# Designing a minibinder against a cyclic nucleotide-binding domain protein

The target was a cyclic nucleotide-binding domain-containing protein from Myxococcota.

Target sequence: MISTVERVLFLKGVDFFTEIPSELLVSVARLAVEERFDTGAVVLREGDEGDCLYLVVEGRVAVVFEGREVAHLGPKECIGEMSLLDAEPRSATVVASDPTLCLRVDREPFHDLLAEHPELARGLISVLSRRLRTMLRDQRQTLV

Starting binder sequence: SNSLRRFLYFLLAQIKFAMKVFVKTSGSEEARDILDEFQYYADELLEAVARGDPENVRIALQKLLRVLERLLRQR

A model of the two together, with the target as the first chain:
């Protein structure tokens, strides 16, 4: 069992949560659920309705698209965050490549927290905007 | 490119959702106008990606970032 304090410290190191005030991270930590996956277990499957994200605490997962491993994710990386705010189908299958411990954040409890705290929504907009800005910089370098 | 378009679609959808929550919870009329502008340029971006038009992809991204910057400057 990972304590609330340990969860908050972990969340502070996760990019998706870097713009979230620490007092709200306590609330996120409290609603998170520990989940373990044996090697080969499917964490999420392409086409399924997205209703949560997973944060890798220990271990490693592989992102599989069209039967091929296209990426690997390890500790402090986020899986399925693209569905957390809006219920979108999973865009790829994710499989544990090692024994893996995750924290699961369910969409409905997170959405309830979001509805109470506009500063949480603002923080997420800031993080997502930074991702979009990174794409523009990468696009510019590709063209040059 | 198909993976880029899919990634952009989902990223833009997530930003739009967070903006909708912010508009609703803050009550800001300016934020609502900014959300409409975001949707316009998001559509332009996805269209430019579908056409394979890298110059207009870059332009639409720049406009989207300016729209988002305006929202984030509000307190």
């Amino acid at each position: 069992m990972i304590s609330t304090v340990e969860r908050v410290l972990f969340l502070k190191g996760v990019d998706f949560f870097t713009e979230i005030p620490s007092e709200l991270l306590v609330s996120v930590a409290r609603l998170a659920v520990e989940e373990r996956f044996d090697t080969g277990a499917v964490v999420l499957r392409e086409g399924d309705e997205g209703d949560c994200l997973y944060l890798v605490v220990e271990g490693r997962v592989a992102v599989v698209f069209e039967g091929r491993e296209v990426a690997h994710l390890g500790p402090k990386e986020c899986i399925g965050e693209m569905s957390l705010l809006d219920a979108e189908p999973r865009s790829a299958t994710v499989v544990a490549s090692d024994p893996t411990l995750c924290l699961r954040v369910d969409r409905e409890p997170f959405h309830d927290l979001l509805a109470e705290h506009p500063e949480l929504a603002r923080g997420l907009i800031s993080v997502l905007s930074r991702r979009l800005r990174t794409m523009l910089r990468d696009q510019r370098q590709t063209l040059v | 490119s198909n993976s880029l378009r899919r990634f952009l679609y989902f990223l833009l959808a997530q930003i739009k959702f967070a903006m909708k929550v912010f508009v609703k919870t803050s009550g800001s009329e300016e934020a609502r106008d900014i959300l409409d502008e975001f949707q316009y340029y998001a559509d332009e971006l996805l269209e430019a990606v579908a056409r394979g038009d890298p110059e207009n992809v870059r332009i639409a991204l720049q406009k989207l970032l300016r729209v988002l910057e305006r929202l984030l400057r509000q307190r």

All structures and effects described here come from computational predictions evaluated at the binding interface, not from measurements.

Trial 1. L4A and L61I together were predicted to tighten binding. In the binder's first helix, L4 had grazed target M135, whereas A4 lay against target T142. In the third helix, I61 kept target L136 but lost L132. Binder S1 and R5 gained hydrogen bonds to the backbone of target T142 and L143, so the smaller alanine may have let that segment approach. This design became the parent, the basis for further mutations.

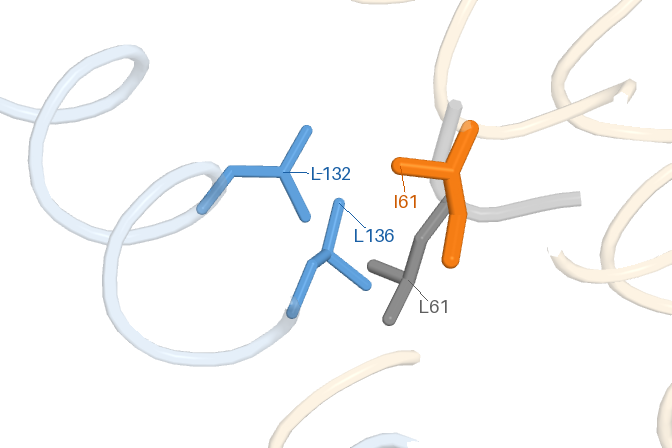
L61I beside target L132 and L136, with the old side chain gray, the new one orange and target residues blue. These views use one predicted model apiece and draw its polar contacts as dashes; the text follows the consensus of the predictions, so the two can differ.

Trial 2. With L8T and P54K, the design was predicted to bind more weakly. Binder L8 had touched target M135 and L143, but the shorter, polar threonine reached only M135. K54 traded proline's contact with target V144 for L143 and a backbone hydrogen bond to Q139. The hydrogen bonds from binder S1 and R5 disappeared, suggesting a looser hold on the target's tail. The parent was kept.

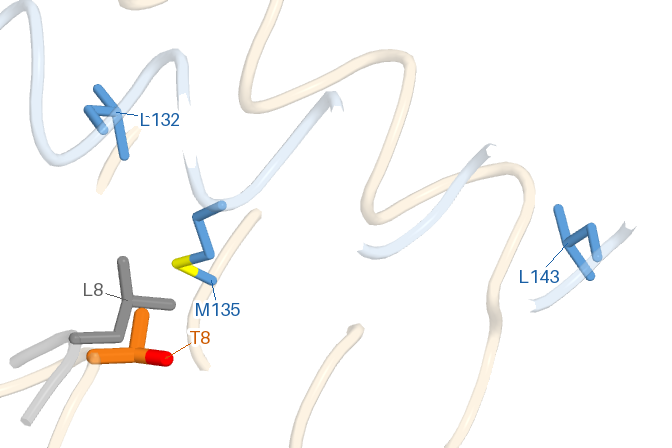
L8T with target L132, M135 and L143.

Trial 3. The combination of R5K, L11I, I15L and F17W was predicted to be strongly deleterious. No reliable binding pose emerged. In the parent, R5 had bonded to the backbone of target L143, L11 and I15 had shared target L128 and L132, and F17 had rested on target L85 and H111. Reshaping so much of the first helix may have spoiled its fit, but no single mutation could be blamed.

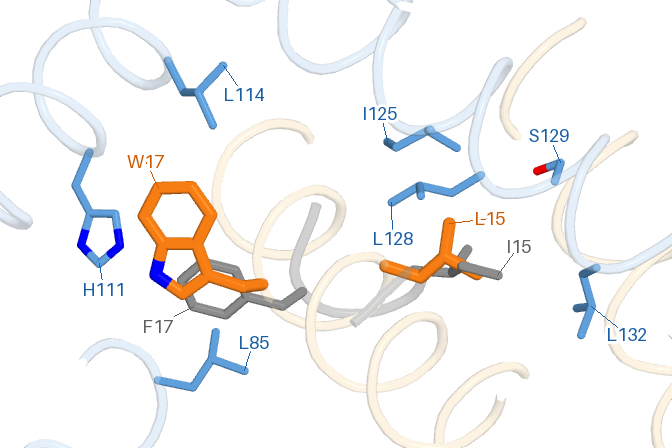
F17W and I15L near target L85, H111, L128 and L132.

Trial 4. F22Y with T25K gave a design predicted to bind more tightly. Tyrosine preserved the ring's contacts with target P118, R122 and I125. Lysine stayed against target A115 and P118 and added a hydrogen bond to the A115 backbone, plausibly because its longer chain could reach a carbonyl near the end of that helix. Although binder R5 lost its hydrogen bond, both mutations were carried forward.

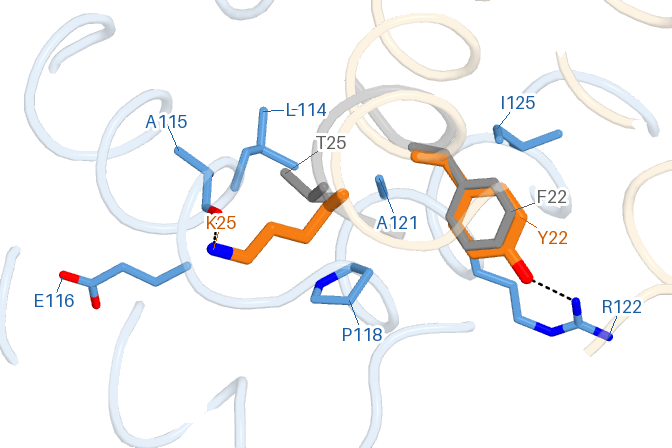
F22Y and T25K with target A115, P118, R122 and I125.

Trial 5. I61L, L68E, E69Q and R75N were predicted to weaken binding greatly. Position 61 kept the same neighbors, while E68 hydrogen-bonded to target S129, which leucine had simply rested against. Q69 gave up the salt bridge to target R133, N75 made no lasting contact, and the pose shifted. Losing an ion pair and placing a charge beside hydrophobic target I125 may both have been costly. The parent stayed.

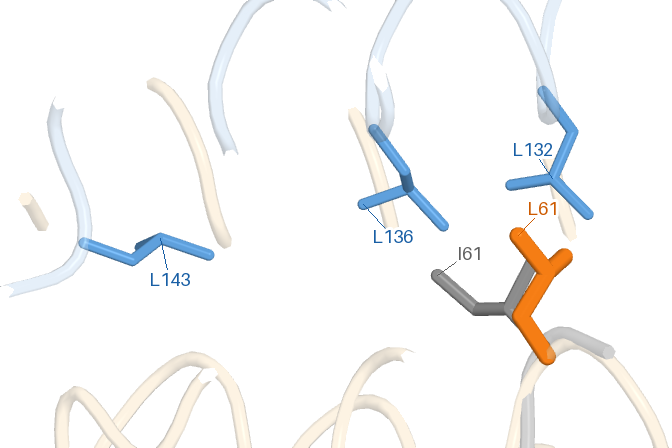
I61L with target L132, L136 and L143.

Trial 6. F10R paired with Q14N was predicted to be strongly deleterious. Binder F10 had lain against target M82 and E88, and Q14 against target M82 and L85. The variant could not be placed with confidence. In this parent, removing a ring and shortening its neighbor may have left too little support around target M82.

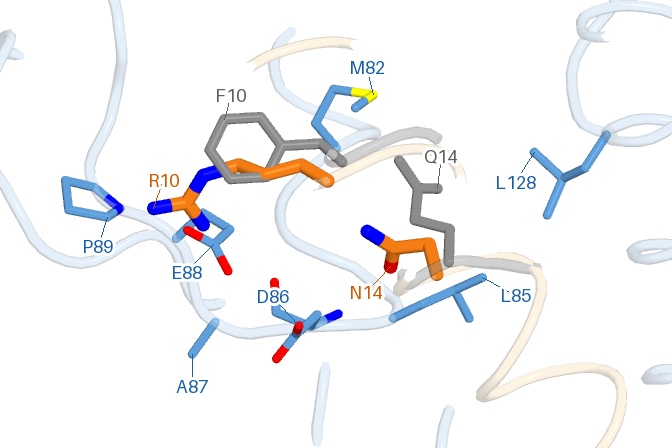
Q14N and F10R overlaid on the parent's pose, near target M82, L85, D86 and E88.

Trial 7. Much weaker binding was predicted for F7Y, L8V, Q14H and L72S. Binder F7 and L8 had covered target M135, Q14 had met target M82 and L85, and L72 had spanned target R122, I125 and S126. No dependable pose remained. Valine and serine offer less hydrophobic surface than leucine, so both contacting helices may have lost their grip.

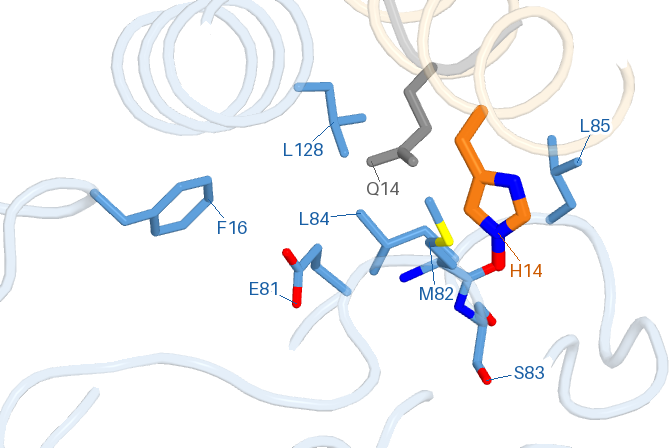
Q14H near target M82, L85 and L128.

Trial 8. The variant carrying I15L and F17R was predicted to bind far more weakly, with no trustworthy pose. The first mutation only rearranged a hydrophobic side chain beside target L128. The second replaced an aromatic ring against target L85 and H111 with a flexible positive charge, making it the likelier cause, though it was not tested alone.

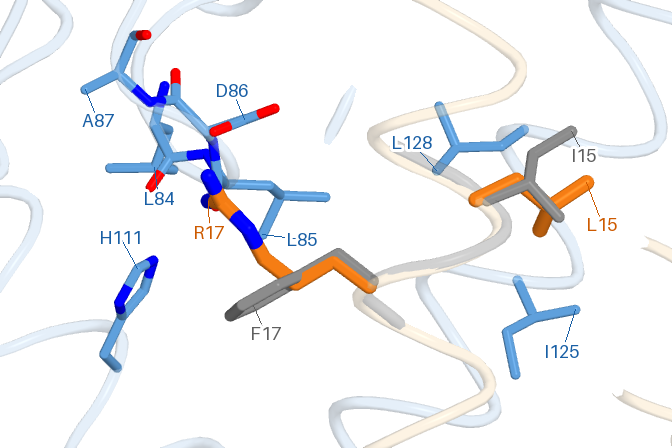
F17R and I15L overlaid on the parent's pose, near target L85, H111 and L128.

Trial 9. F17Q and L72E were predicted to be highly deleterious, and the binder's placement was again uncertain. Both put polar groups where nonpolar ones had been: position 17 against target L85 and H111, and position 72 against target R122, I125 and S126. Glutamate might in principle pair with target R122, but nothing suggested that this compensated.

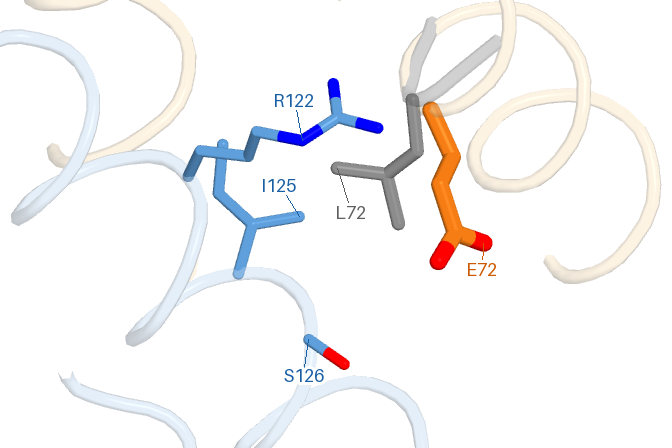
L72E overlaid on the parent's pose, with target R122, I125 and S126.

Trial 10. For S1V, Y22Q, L71Q and R75E, predicted binding was far weaker, without a credible pose. Binder S1, L71 and R75 had only brushed the target, whereas Y22 had lain across target P118, R122 and I125. Rings stack well against proline and the stem of arginine, so losing this one was a plausible cause.

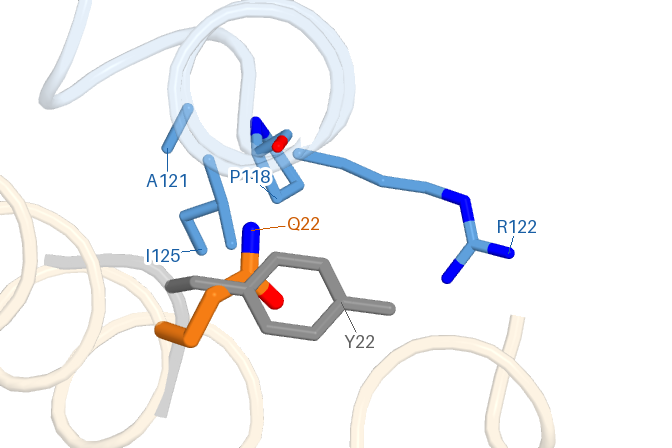
Y22Q overlaid on the parent's pose, with target P118, R122 and I125.

Trial 11. Q14G, F17W, P54A and L71V produced a large drop in predicted binding. W17 kept target L85 and H111 and also reached L114 and L124, but G14 left target M82 and scarcely met L85. Positions 54 and 71 kept their neighbors, while binder Y22 lost target P118 and I125. Glycine removes a side chain and tends to destabilize helices, which may have outweighed any benefit from the larger ring. The parent was retained.

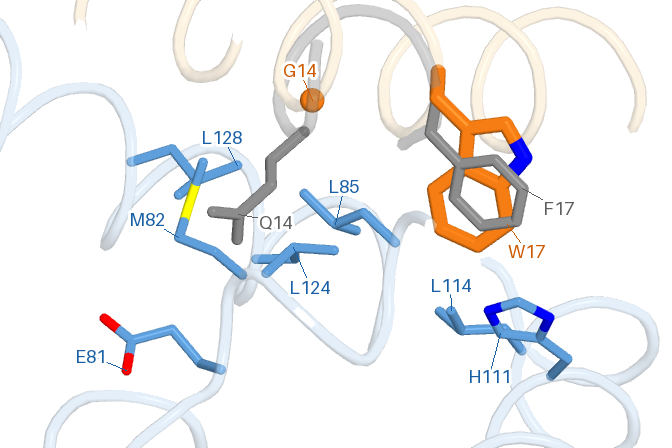
F17W and Q14G with target M82, L85, H111, L114 and L124.

Trial 12. F17S, S26L, R58W and R75K were together predicted to be strongly deleterious, leaving no reliable pose. Binder S26 and R75 had been marginal contacts, and R58 had rested on target L136. Serine could hardly cover target L85 and H111 as F17 had. Every variant that replaced F17 had fared badly, though always alongside other mutations.

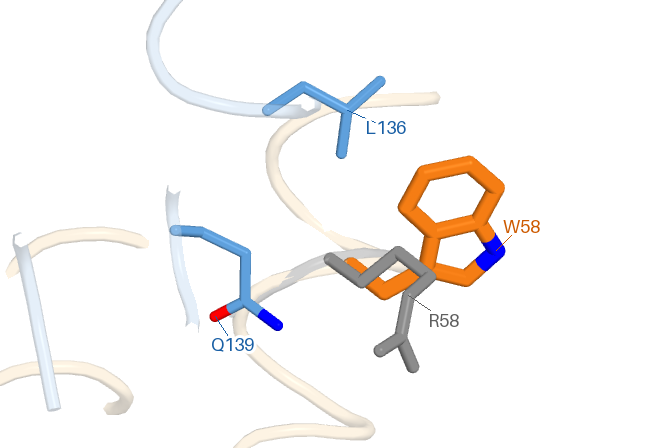
R58W overlaid on the parent's pose, with target L136 and Q139.

Trial 13. A design with A4S, L11I, V49I and L68F was predicted to bind much more weakly and could not be confidently positioned. Binder A4 and V49 had been peripheral, L68 had touched target S129, and L11 had sat among target L128, R131 and L132. As in trial 3, isoleucine's branch near the backbone may have suited position 11 poorly, although the bulk of F68 could also have interfered.

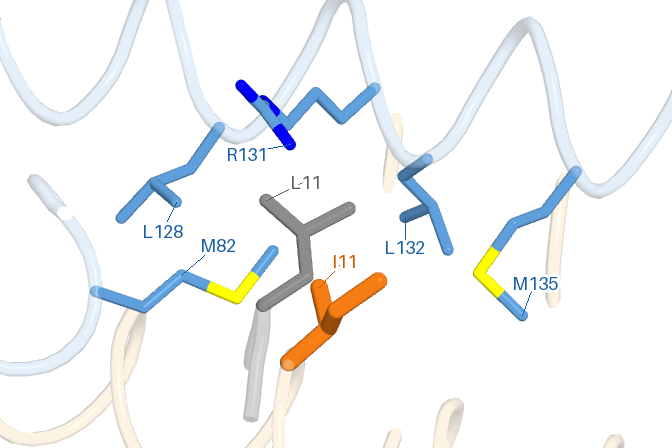
L11I with target M82, L128, R131 and L132.

Trial 14. F10R, I15L, A18L and Q62R were predicted to be beneficial. Binder A18 had touched only target I125, whereas leucine also reached L85, L114, A121 and L124, apparently filling a hydrophobic pocket. R10 kept target M82 and E88 and formed a salt bridge with D86, to which binder Q14 now hydrogen-bonded. L15 added target I125, while R62 largely withdrew from target L136. All four entered the new parent. F10R and I15L had appeared in unfavorable variants, so their effects seemed to depend on the accompanying mutations.

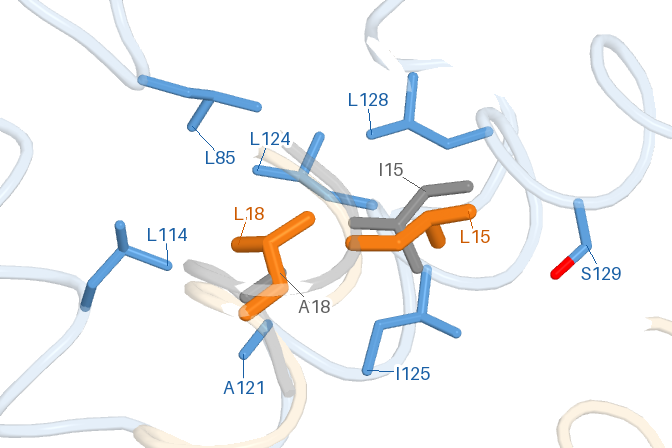
A18L and I15L among target L85, L114, A121, L124, I125 and L128.

Trial 15. R10K, P54K, V57A and L72V were predicted to weaken binding. K10 paired with target E88 but left M82 and D86, and binder Q14 also lost its bond to D86. V72 retained only target S126, giving up I125 and both the packing and the backbone hydrogen bond with R122. K54 gained target V144, and position 57 made no persistent contact. The reach of arginine and leucine probably mattered, and the parent stayed.

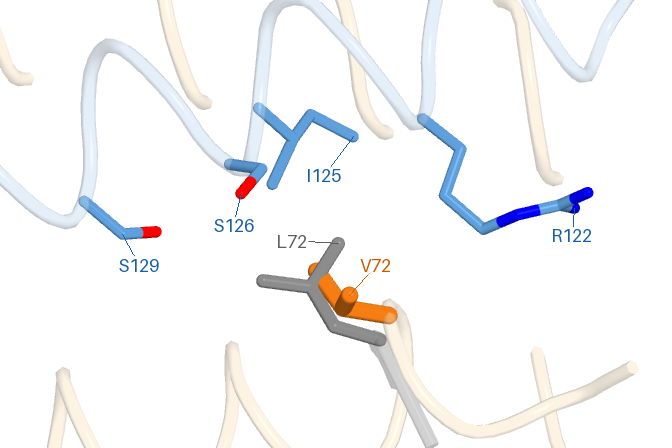
L72V with target R122, I125 and S126.

Trial 16. Tighter binding was predicted for F7Y, Q14N, K25Q and L64A. Y7 stayed on target M135, and position 64 still only skimmed target L132. N14 lost glutamine's bond to the target M82 backbone but kept the one to D86 and nestled against that residue. Q25 added hydrogen bonds to the backbone of target L114 and A115, where lysine had by then lost its bond. This became the parent. It contained the R10 and N14 pair from trial 6, perhaps now supported by binder L18.

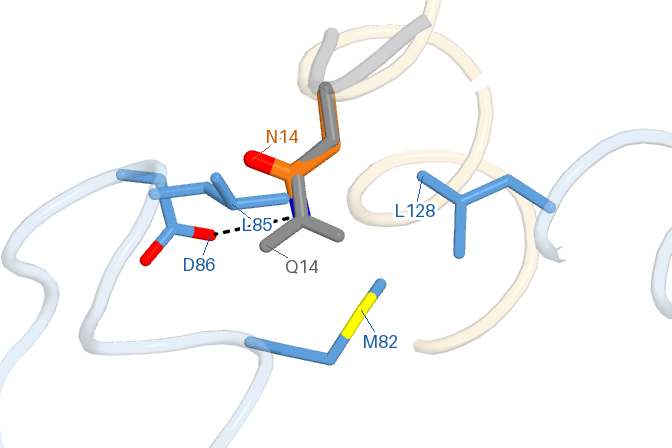
Q14N with target M82, L85, D86 and L128.

Trial 17. Y7V, L15Y, G52F and R75Y were predicted to be strongly deleterious. V7 still met target M135, F52 rested on target V144, and Y15 gained hydrogen bonds to target L128 and S129. However, Y75 lost arginine's salt bridge to target E119, binder N14 left target D86, and binder L68 left target S129. The large tyrosine at 15 may have crowded the interface despite its new bonds. The parent was kept.

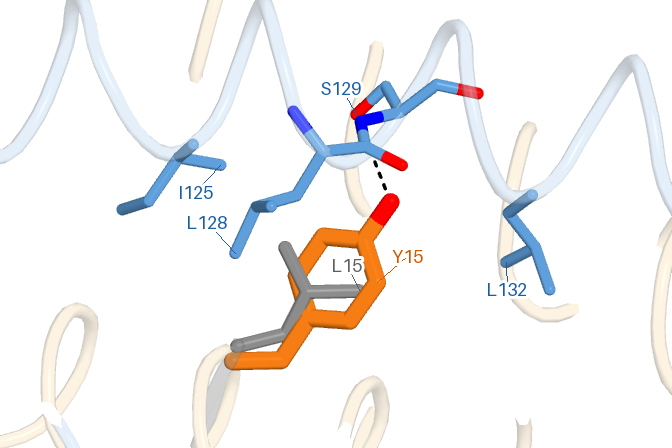
L15Y with target I125, L128, S129 and L132.

The best design came from trial 16 and was predicted to bind far more tightly than the start, with a confidently modelled interface. It carried L4A, F7Y, F10R, Q14N, I15L, A18L, F22Y, T25Q, L61I, Q62R and L64A.

Final binder sequence: SNSARRYLYRLLANLKFLMKVYVKQSGSEEARDILDEFQYYADELLEAVARGDPENVRIAIRKALRVLERLLRQR

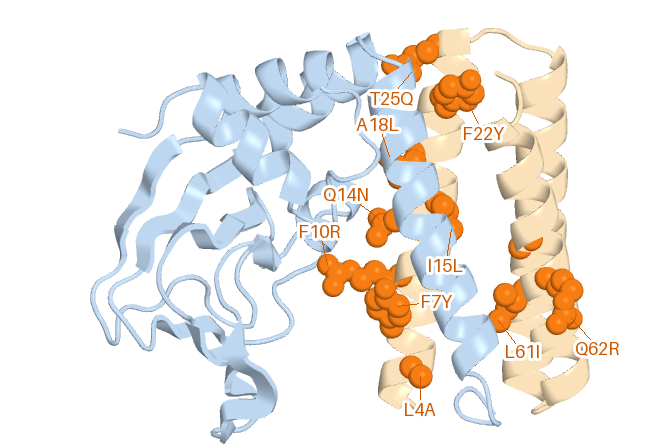
The final complex, with the target pale blue, the binder pale orange and side chains that differ from the start as orange spheres.

Because mutations always came in groups, preferences at individual positions remain inferences. The predictions favor a hydrophobic center on the binder's first helix, with leucines at 11, 15 and 18 covering target L85, L114 and the helix from A121 to L132. Around it, they favor phenylalanine at 17 against target H111, tyrosine at 22 against target P118 and R122, and an aromatic residue at 7 with leucine at 8 against target M135. On the third helix, hydrophobic residues at 61, 65, 68 and 72 follow the target from L136 back to R122.

At the edges, the predictions favor polar groups with specific partners: binder R10 and N14 for target D86, Q25 for the backbone of target L114 and A115, E69 for target R133, and R75 for target E119. They argue against replacing F17, isoleucine at 11, glycine at 14, a bulky ring at 15, and shorter or polar residues at 8 and 72. Extra contacts at one position did not ensure better predicted binding when established packing or ion pairs were lost elsewhere.